# Nanobody design against a carrier domain-containing protein

The target was a carrier domain-containing protein.

Target sequence: MTATWQDVRAWILRRNPELTEDDVDPETDIFESRIVDSLQFVELVLHIEELRGEMMEFTSVDLSAFRTLKDIEKNFLSV

Starting nanobody, numbered sequentially along the chain: DVQLVESGGGLVQPGGSLRLSCAASESISGVIFLAWYRQGPGEQRELVAVIEIDGTADYADSVKGRFTISRDNAKNMVYLLMSNLRPEDTAVYYCNRLQGYPWGQGTQVTVSS

Predicted structure:
């Protein structure tokens, strides 16, 4: 089963109960907009690894790959 | 690959303090996220604190206000200052970058009355 950007949004909303779906636009930069803090961002990356079923290898973190929910889906969740 | 070696653990009474150190084998000045994790007996490893390249730090709720993560890029060190320790903080503590490096041996912290 392939996760989608909506699954990532749901994950974010569960951890930020003050937010609604309208607050988390799939094309909004989730880190620079401060929708997630640094700890939540690291937790999110680890969650994506779990969803993929395999460890992602980084020589360094490229934050541009995680800018938006759509970028996350395109880069890490689509087959 | 970068190796991170943890030290500074020990036995401490509740309410006590410890400072954990993590020595990196290469420069950490370009590493965007550094973190401390811990793993209690029979538990999964959990994220405790994160520090960004610019020094911004964030913490798990269970340790917020008691733990302070810091980094010294010139010395290639990451630190975790733990204060007001509780028995539930007993765990092996590990440092790593965002992910992907082999885990080190960790450093044992035991909080016991």
């Amino acid at each position: 089963m392939t996760a989608t950007w909506q699954d990532v949004r749901a994950w974010i909303l569960r951890r930020n109960p003050e937010l609604t779906e309208d607050d988390v636009d799939p094309e909004t930069d989730i880190f620079e907009s401060r929708i997630v803090d640094s700890l939540q961002f690291v937790e999110l990356v680890l969650h994506i690894e779990e969803l993929r079923g395999e460890m992602m290898e980084f020589t360094s973190v490229d934050l541009s790959a995680f800018r938006t929910l759509k970028d996350i889906e395109k880069n890490f969740l689509s087959v | 690959d970068v190796q991170l070696v943890e030290s500074g653990g020990g036995l401490v009474q509740p309410g006590g303090s410890l400072r954990l150190s993590c020595a990196a084998s290469e420069s950490i000045s370009g590493v965007i996220f550094l973190a401390w994790y811990r793993q209690g007996p029979g538990e999964q490893r959990e994220l405790v604190a994160v520090i960004e390249i610019d020094g911004t730090a964030d913490y798990a709720d269970s340790v917020k206000g008691r733990f302070t993560i810091s980094r010294d890029n010139a010395k290639n060190m990451v630190y975790l200052l733990m204060s007001n320790l509780r028995p539930e903080d007993t765990a092996v503590y590990y440092c790593n970058r965002l992910q992907g490096y082999p885990w080190g041996q960790g450093t044992q912290v035991t909080v016991s009355s």

All structures and binding outcomes here were computed, not measured.

## The CDR loops and the target's helical face

The first mutant changed the binder's Tyr101 to Leu, at a CDR3 position with no steady target contact. The model estimated that binding was about unchanged, so the starting design remained the reference, the best design so far. Leu101 could not be placed reliably, but the tyrosine apparently had contributed little.

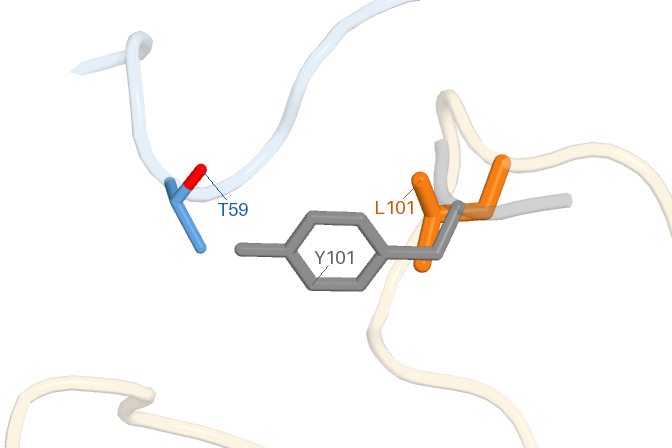
Tyr101 to Leu near target Thr59, with the old side chain gray, the new one orange and target residues blue, as in all close-ups. These views use one predicted model apiece and draw its polar contacts as dashes; the text follows the consensus of the predictions, so the two can differ.

The next mutant combined Phe33 to Arg, Thr56 to Gln and Asp58 to Ser. In CDR1, Phe33 had rested against target Phe31, Ser38, Phe41, Val42 and Leu63. In CDR2, Thr56 had no stable partner, while Asp58 lay against target Asp37, Ser38 and Leu39 and hydrogen-bonded to Ser38. This binder was predicted to attach less firmly. Its placement was uncertain; a charge in Phe33's largely nonpolar site was one plausible cost.

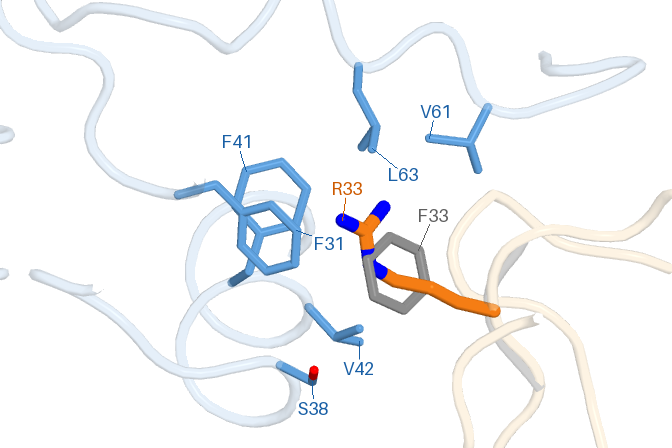
Phe33 to Arg, overlaid on the earlier pose, near target Phe31, Phe41, Val42 and Leu63.

Phe33 to Tyr, Thr56 to Ala and Leu98 to Thr followed, the CDR3 leucine having touched target Val42 and Val45. The computed call was worse. No dependable geometry emerged, though adding hydroxyl groups at both hydrophobic contacts may have been unfavorable.

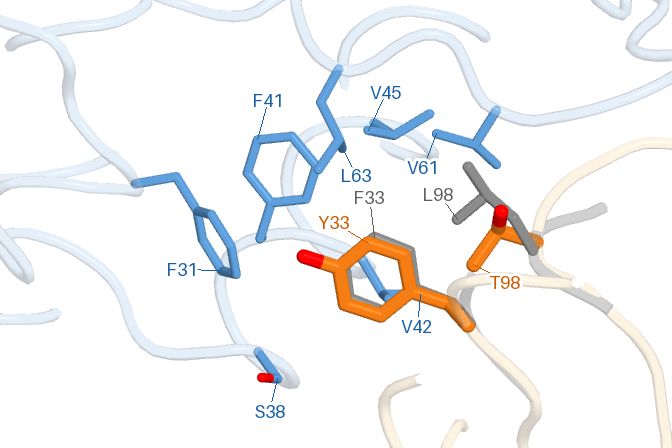
Phe33 to Tyr and Leu98 to Thr, overlaid on the earlier pose, near target Phe41, Val42 and Val45.

Val50 to Phe enlarged a CDR2 residue that sat against target Ser38, Leu39 and Val42. Predicted binding went down. The model could not settle the complex, and the ring may have been too bulky for a space that valine already filled.

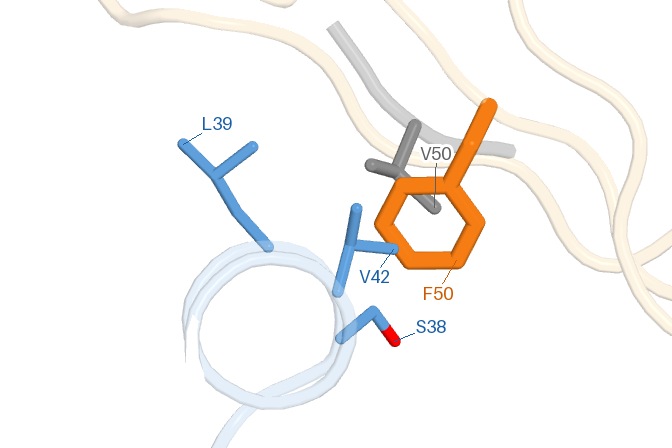
Val50 to Phe beside target Ser38, Leu39 and Val42.

Ile32 to Val, Phe33 to Ala and Asp58 to Leu altered a CDR1 residue that grazed target Val61 and Leu63, the neighboring aromatic contact, and the partner of target Ser38. The model estimated diminished binding. The new arrangement was unresolved, but alanine offers little surface to bury, and a leucine side chain cannot hydrogen-bond.

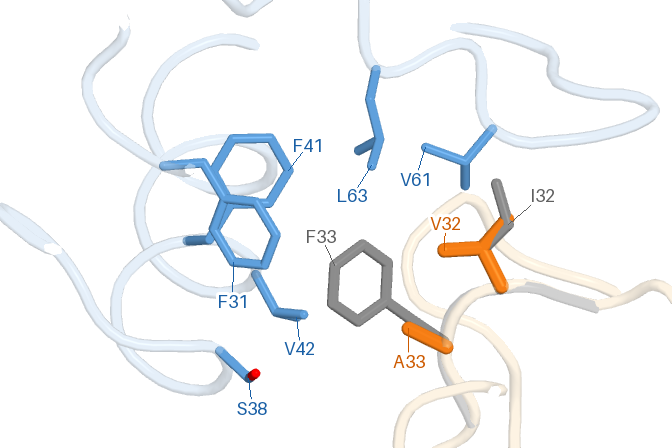
Phe33 to Ala and Ile32 to Val, overlaid on the earlier pose, near target Phe41, Val61 and Leu63.

Ile32 to Val was then tested alone, trimming that light contact with target Val61 and Leu63. The binder was expected to hold about as firmly as the reference, which was kept. Although its position was uncertain, this suggested that the previous loss came from position 33, position 58 or both.

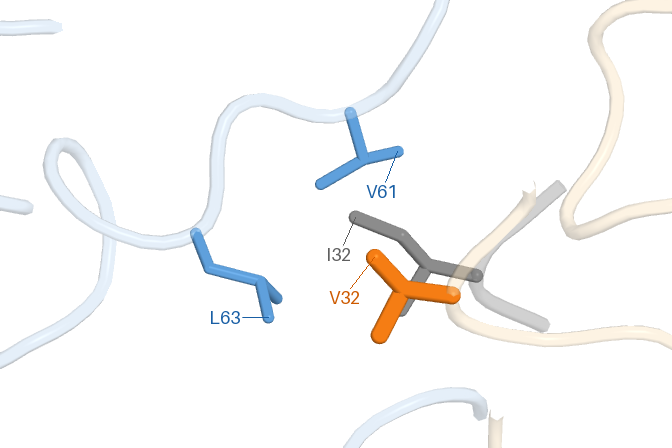
Ile32 to Val beside target Val61 and Leu63.

Phe33 to Trp put a larger ring at the site around target Phe41, together with Tyr59 to Val at a CDR2 residue that brushed target Leu39. The prediction came out worse. Crowding by tryptophan was possible, but there was no reliable structure, and the mutations were not separated.

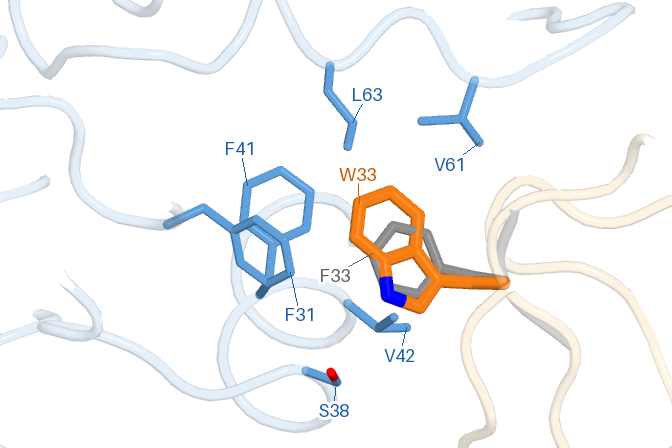
Phe33 to Trp, overlaid on the earlier pose, near target Phe31, Phe41, Val42 and Leu63.

Leu98 to Lys replaced the binder's contact with target Val42 and Val45. Computed binding fell. No clear binding mode was found; the valines presumably could not compensate for burying a charge. Like the earlier threonine-containing mutant, this pointed to a nonpolar preference at position 98.

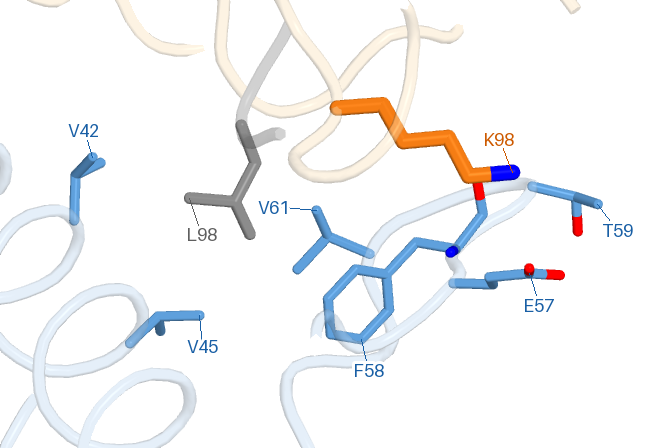
Leu98 to Lys, overlaid on the earlier pose, near target Val42, Val45 and Phe58.

## CDR3 and the target around Glu49

Gln99 to Leu and Gly100 to Ser changed adjacent CDR3 residues, which had touched target Leu46 and skimmed target Met55, respectively. The model estimated a large boost in binding, and this mutant became the reference. Leu99 lay against target Val45, Glu49, Met56 and Val61, while Ser100 had no steady partner. The binder's Leu98 also reached target Leu46, and its Tyr101 now met target Met55 and hydrogen-bonded to Glu49. Leucine probably anchored the loop in a hydrophobic patch, although serine's share was not isolated.

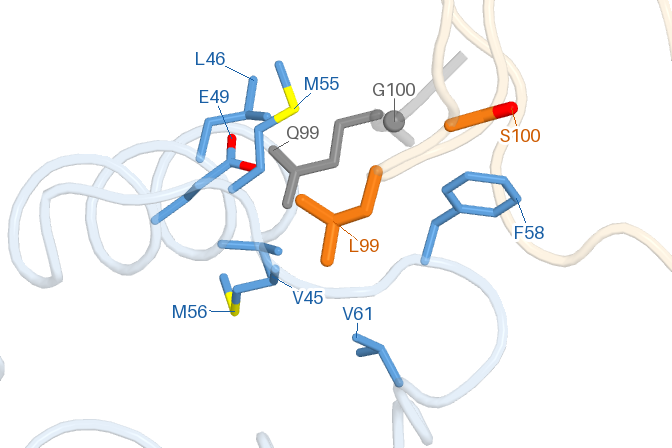
Gln99 to Leu and Gly100 to Ser near target Val45, Leu46, Glu49, Met55, Met56 and Val61.

Tyr59 to Gly and Ser100 to Ile came next, at residues with a faint contact to target Leu39 and no steady contact, respectively. This binder was predicted to attach less firmly. Gly59 still brushed Leu39, and Ile100 only grazed target Phe58 and Thr59. The binder's Asp58 lost its hydrogen bonds to target Ser38 and its contact with Asp37, perhaps because the adjacent glycine loosened the backbone.

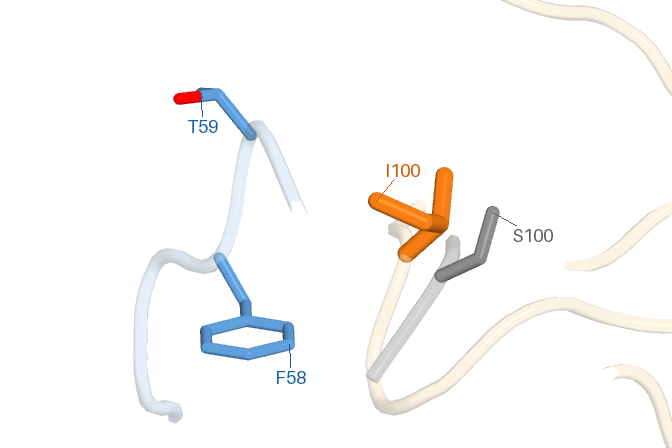
Ser100 to Ile beside target Phe58 and Thr59.

## CDR2 and the polar rim around Ser38

Phe33 to Trp returned with Glu52 to Ile and Tyr101 to Trp. Besides Phe33's hydrophobic site, these involved Glu52's salt bridge to target Arg34 and hydrogen bond to Ser38, and Tyr101's bond to target Glu49. The computed call was far worse. The complex was poorly defined, but isoleucine could make neither of glutamate's polar interactions, and both tryptophans demanded extra room.

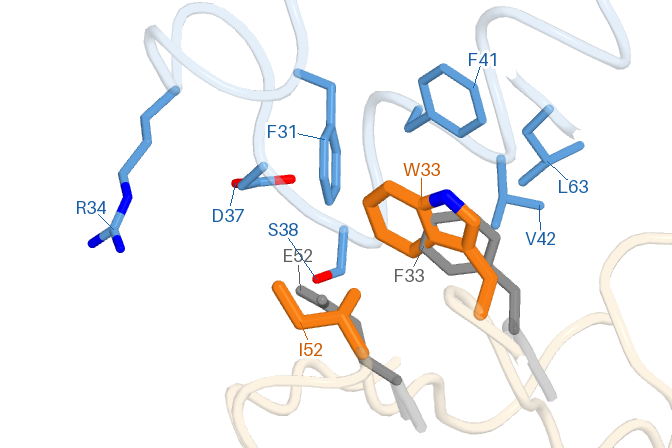
Phe33 to Trp and Glu52 to Ile near target Phe31, Arg34, Ser38 and Phe41.

Glu52 to Tyr and Asp58 to His replaced both CDR2 acids that hydrogen-bonded to target Ser38, including the partner of target Arg34. Predicted binding dropped sharply. No trustworthy structure resulted. The rings probably fitted this polar network badly, and the salt bridge could not have survived.

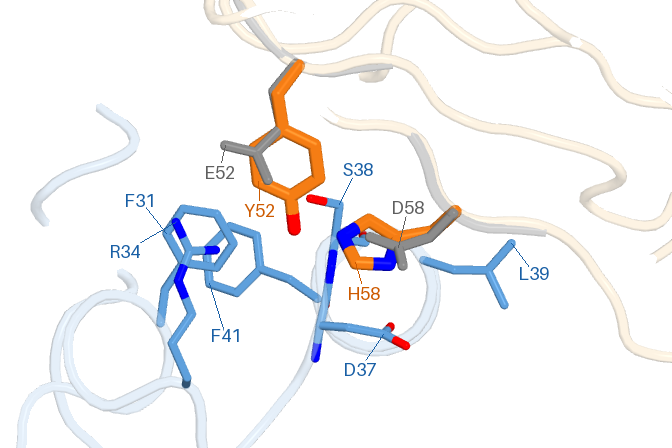
Asp58 to His and Glu52 to Tyr, overlaid on the earlier pose, near target Arg34, Asp37 and Ser38.

Asp58 to Asn was made alone. The aspartate had bonded to target Ser38 while sitting near the like-charged target Asp37. The model estimated improved binding, making this the reference. Asn58 kept a hydrogen bond to Ser38 and contact with Asp37, and the binder's Leu99 gained contact with target Phe66. The similarly sized amide likely relieved repulsion while still bonding. Earlier mutants with Ser, Leu or His here had also removed the acid, but changed the shape and carried other mutations.

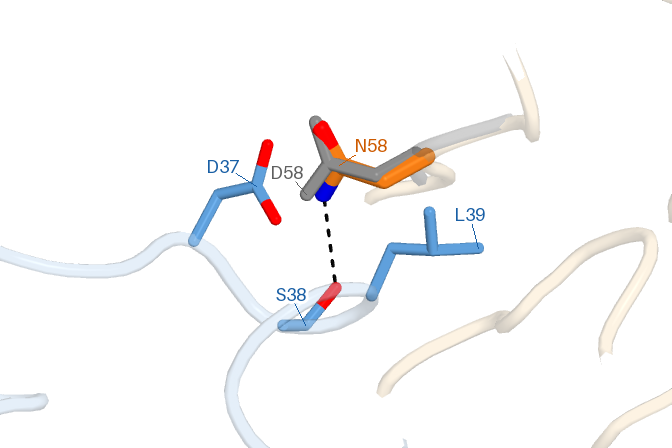
Asp58 to Asn beside target Asp37, Ser38 and Leu39.

## CDR1, CDR3 and the target loop from Met55 to Leu63

Ile32 to Trp, Phe33 to Val and Tyr101 to Leu were combined. Ile32 had grazed target Leu63, Phe33 had occupied its hydrophobic site, and Tyr101 had engaged target Glu49 and Met55. The binder was expected to hold far less firmly. Trp32 reached target Phe31, Phe41 and Leu63, but Val33 only brushed Val42, and Leu101 kept Met55 without the Glu49 bond. Binder Leu99 shifted from target Val61 toward Leu46, which binder Tyr37 and Leu98 no longer touched. The new ring apparently could not offset these losses. Tyr101 to Leu, harmless at first, now removed a hydrogen bond.

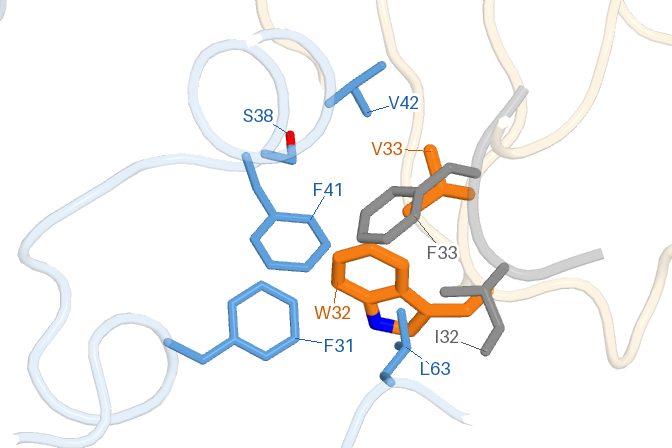
Phe33 to Val and Ile32 to Trp near target Phe31, Phe41, Val42 and Leu63.

Arg97 to Tyr and Tyr101 to Trp changed CDR3 residues that had lain against target Phe58 and against target Glu49 and Met55, respectively. The prediction was worse. Tyr97 merely skimmed target Leu63, and Trp101 found no stable partner. The binder's Phe33, Leu47 and Leu98 lost target Val42, Glu43 and Leu46, respectively, suggesting that the disturbance spread beyond the loop.

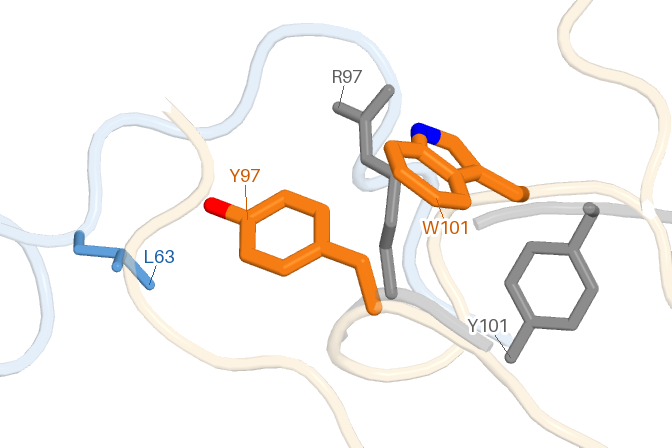
Tyr101 to Trp and Arg97 to Tyr near target Leu63, with the old binder overlaid on the new pose.

Val31 to Met lengthened a CDR1 residue without steady target contact. Computed binding stayed about level, and the reference stood. Met31 made no lasting contact either, probably because this position lay outside the interface.

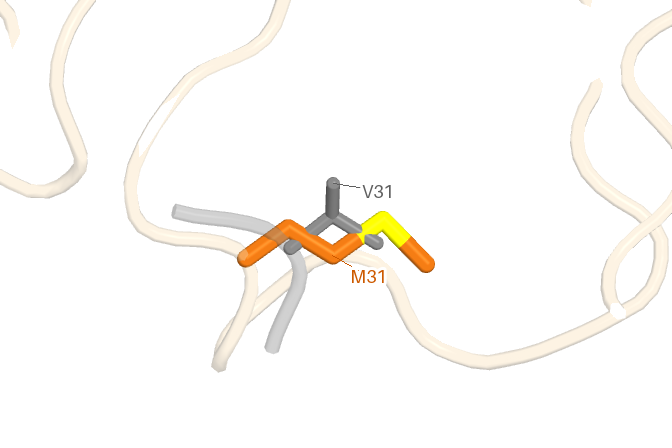
Val31 to Met, with no target residue close enough to be drawn.

Phe33 to Leu came with Ile53 to Glu and Asp54 to Gly. Phe33 still touched target Phe31, Ser38, Phe41, Val42 and Leu63, whereas neither CDR2 residue had a steady partner. The model estimated stronger binding, and all three mutations entered the reference. Leu33 lay against target Phe41 and Ser60, with a backbone hydrogen bond to Ser60. Binder Ile32 gained contact with target Ser60 and Val61, including a backbone-to-backbone bond with Ser60. Binder Leu47, Leu98 and Leu99 lost target Glu43, Leu46 and Val45, respectively. Leucine may have let the target loop approach while retaining more hydrophobic contact than alanine or valine could. Glu53 and Gly54 stayed out of contact, but indirect effects could not be excluded.

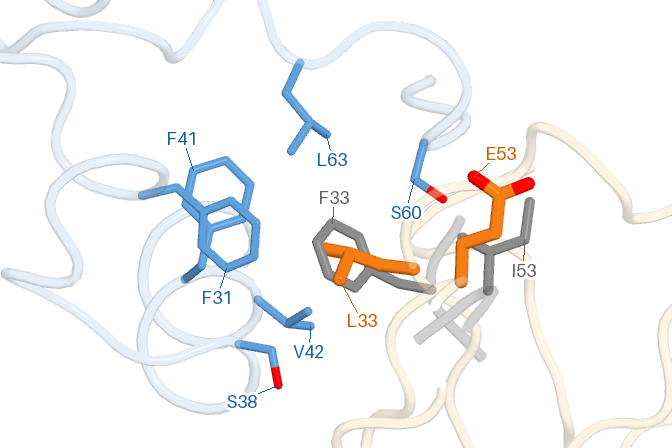
Phe33 to Leu and Ile53 to Glu, with target Phe31, Phe41, Val42, Ser60 and Leu63.

Ser100 to Gly and Tyr101 to Pro altered residues that by now both hydrogen-bonded to target Glu57, with Tyr101 also engaging Glu49 and Met55. This binder was predicted to attach less firmly. Gly100 had no steady contact, and Pro101 retained only Met55. Binder Leu99 traded target Met56 for Phe58, while binder Ile32 and Leu98 lost target Val61 and Ser60, respectively. Missing hydrogen-bond donors were the likely cause: both hydroxyls were gone, and proline has no backbone NH.

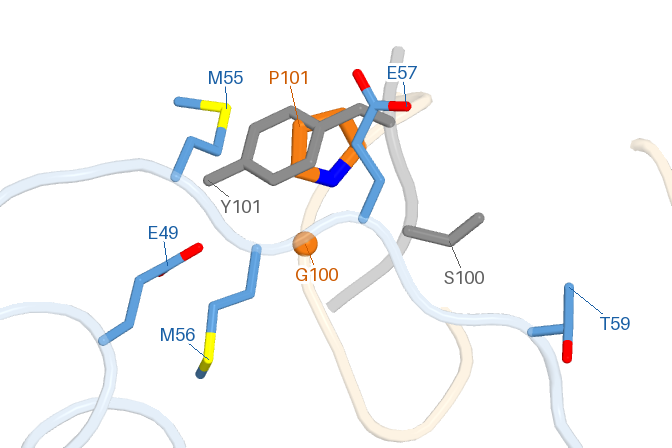
Tyr101 to Pro and Ser100 to Gly near target Glu49, Met55, Met56 and Glu57.

## CDR2 beside Asp37

Asn58 to Tyr replaced the binder amide that touched target Asp37 and Leu39 and hydrogen-bonded to Ser38. The computed call was far worse. The model found no convincing arrangement, and tyrosine was probably too long to preserve that bond in the available space.

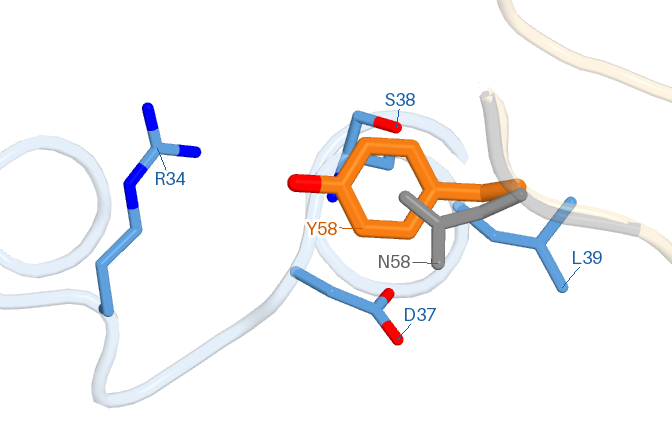
Asn58 to Tyr, overlaid on the earlier pose, near target Arg34, Asp37, Ser38 and Leu39.

## What the predictions favor

The best design carried Phe33 to Leu, Ile53 to Glu, Asp54 to Gly, Asp58 to Asn, Gln99 to Leu and Gly100 to Ser. Its predicted binding was far better than the start's, and its interface was modelled with confidence.

Final sequence: DVQLVESGGGLVQPGGSLRLSCAASESISGVILLAWYRQGPGEQRELVAVIEEGGTANYADSVKGRFTISRDNAKNMVYLLMSNLRPEDTAVYYCNRLLSYPWGQGTQVTVSS

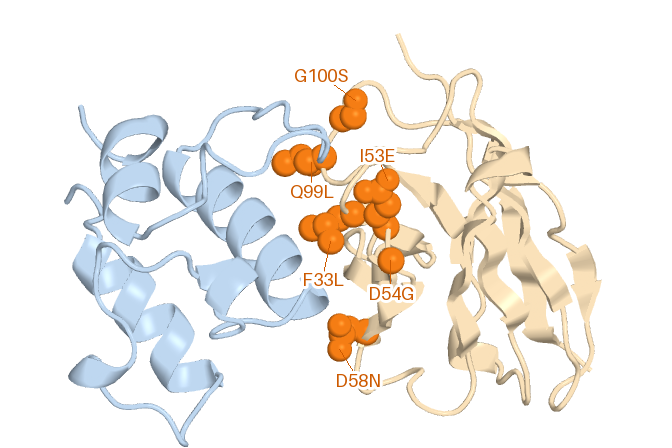
The final complex, with the target pale blue, the binder pale orange and side chains that differ from the start as orange spheres.

The predictions favored aliphatic side chains of moderate size across the target's hydrophobic face: Leu33 against target Phe41, Val50 and framework Leu47 against target Leu39 and Val42, Leu98 against target Val42 and Val45, and Leu99 against target Leu46 and Met56. Framework Tyr37 also covered target Leu46.

At the edges, they favored matched polar groups. Binder Glu52 paired with target Arg34, and the small, neutral Asn58 bonded to target Ser38 beside Asp37. Binder Ser100 and Tyr101 bonded to target Glu57, with Tyr101 also reaching Glu49. Backbone bonds tied binder Ile32 and Arg97 to target Ser60, and Leu99 to target Phe58.

The clearest things to avoid, from single mutations, were an aromatic ring at binder position 50, a positive charge at 98, and an acid or large ring at 58. Combined mutations also argued, less directly, against very small, charged or oversized residues at 33, and against losing Glu52 or an engaged Tyr101.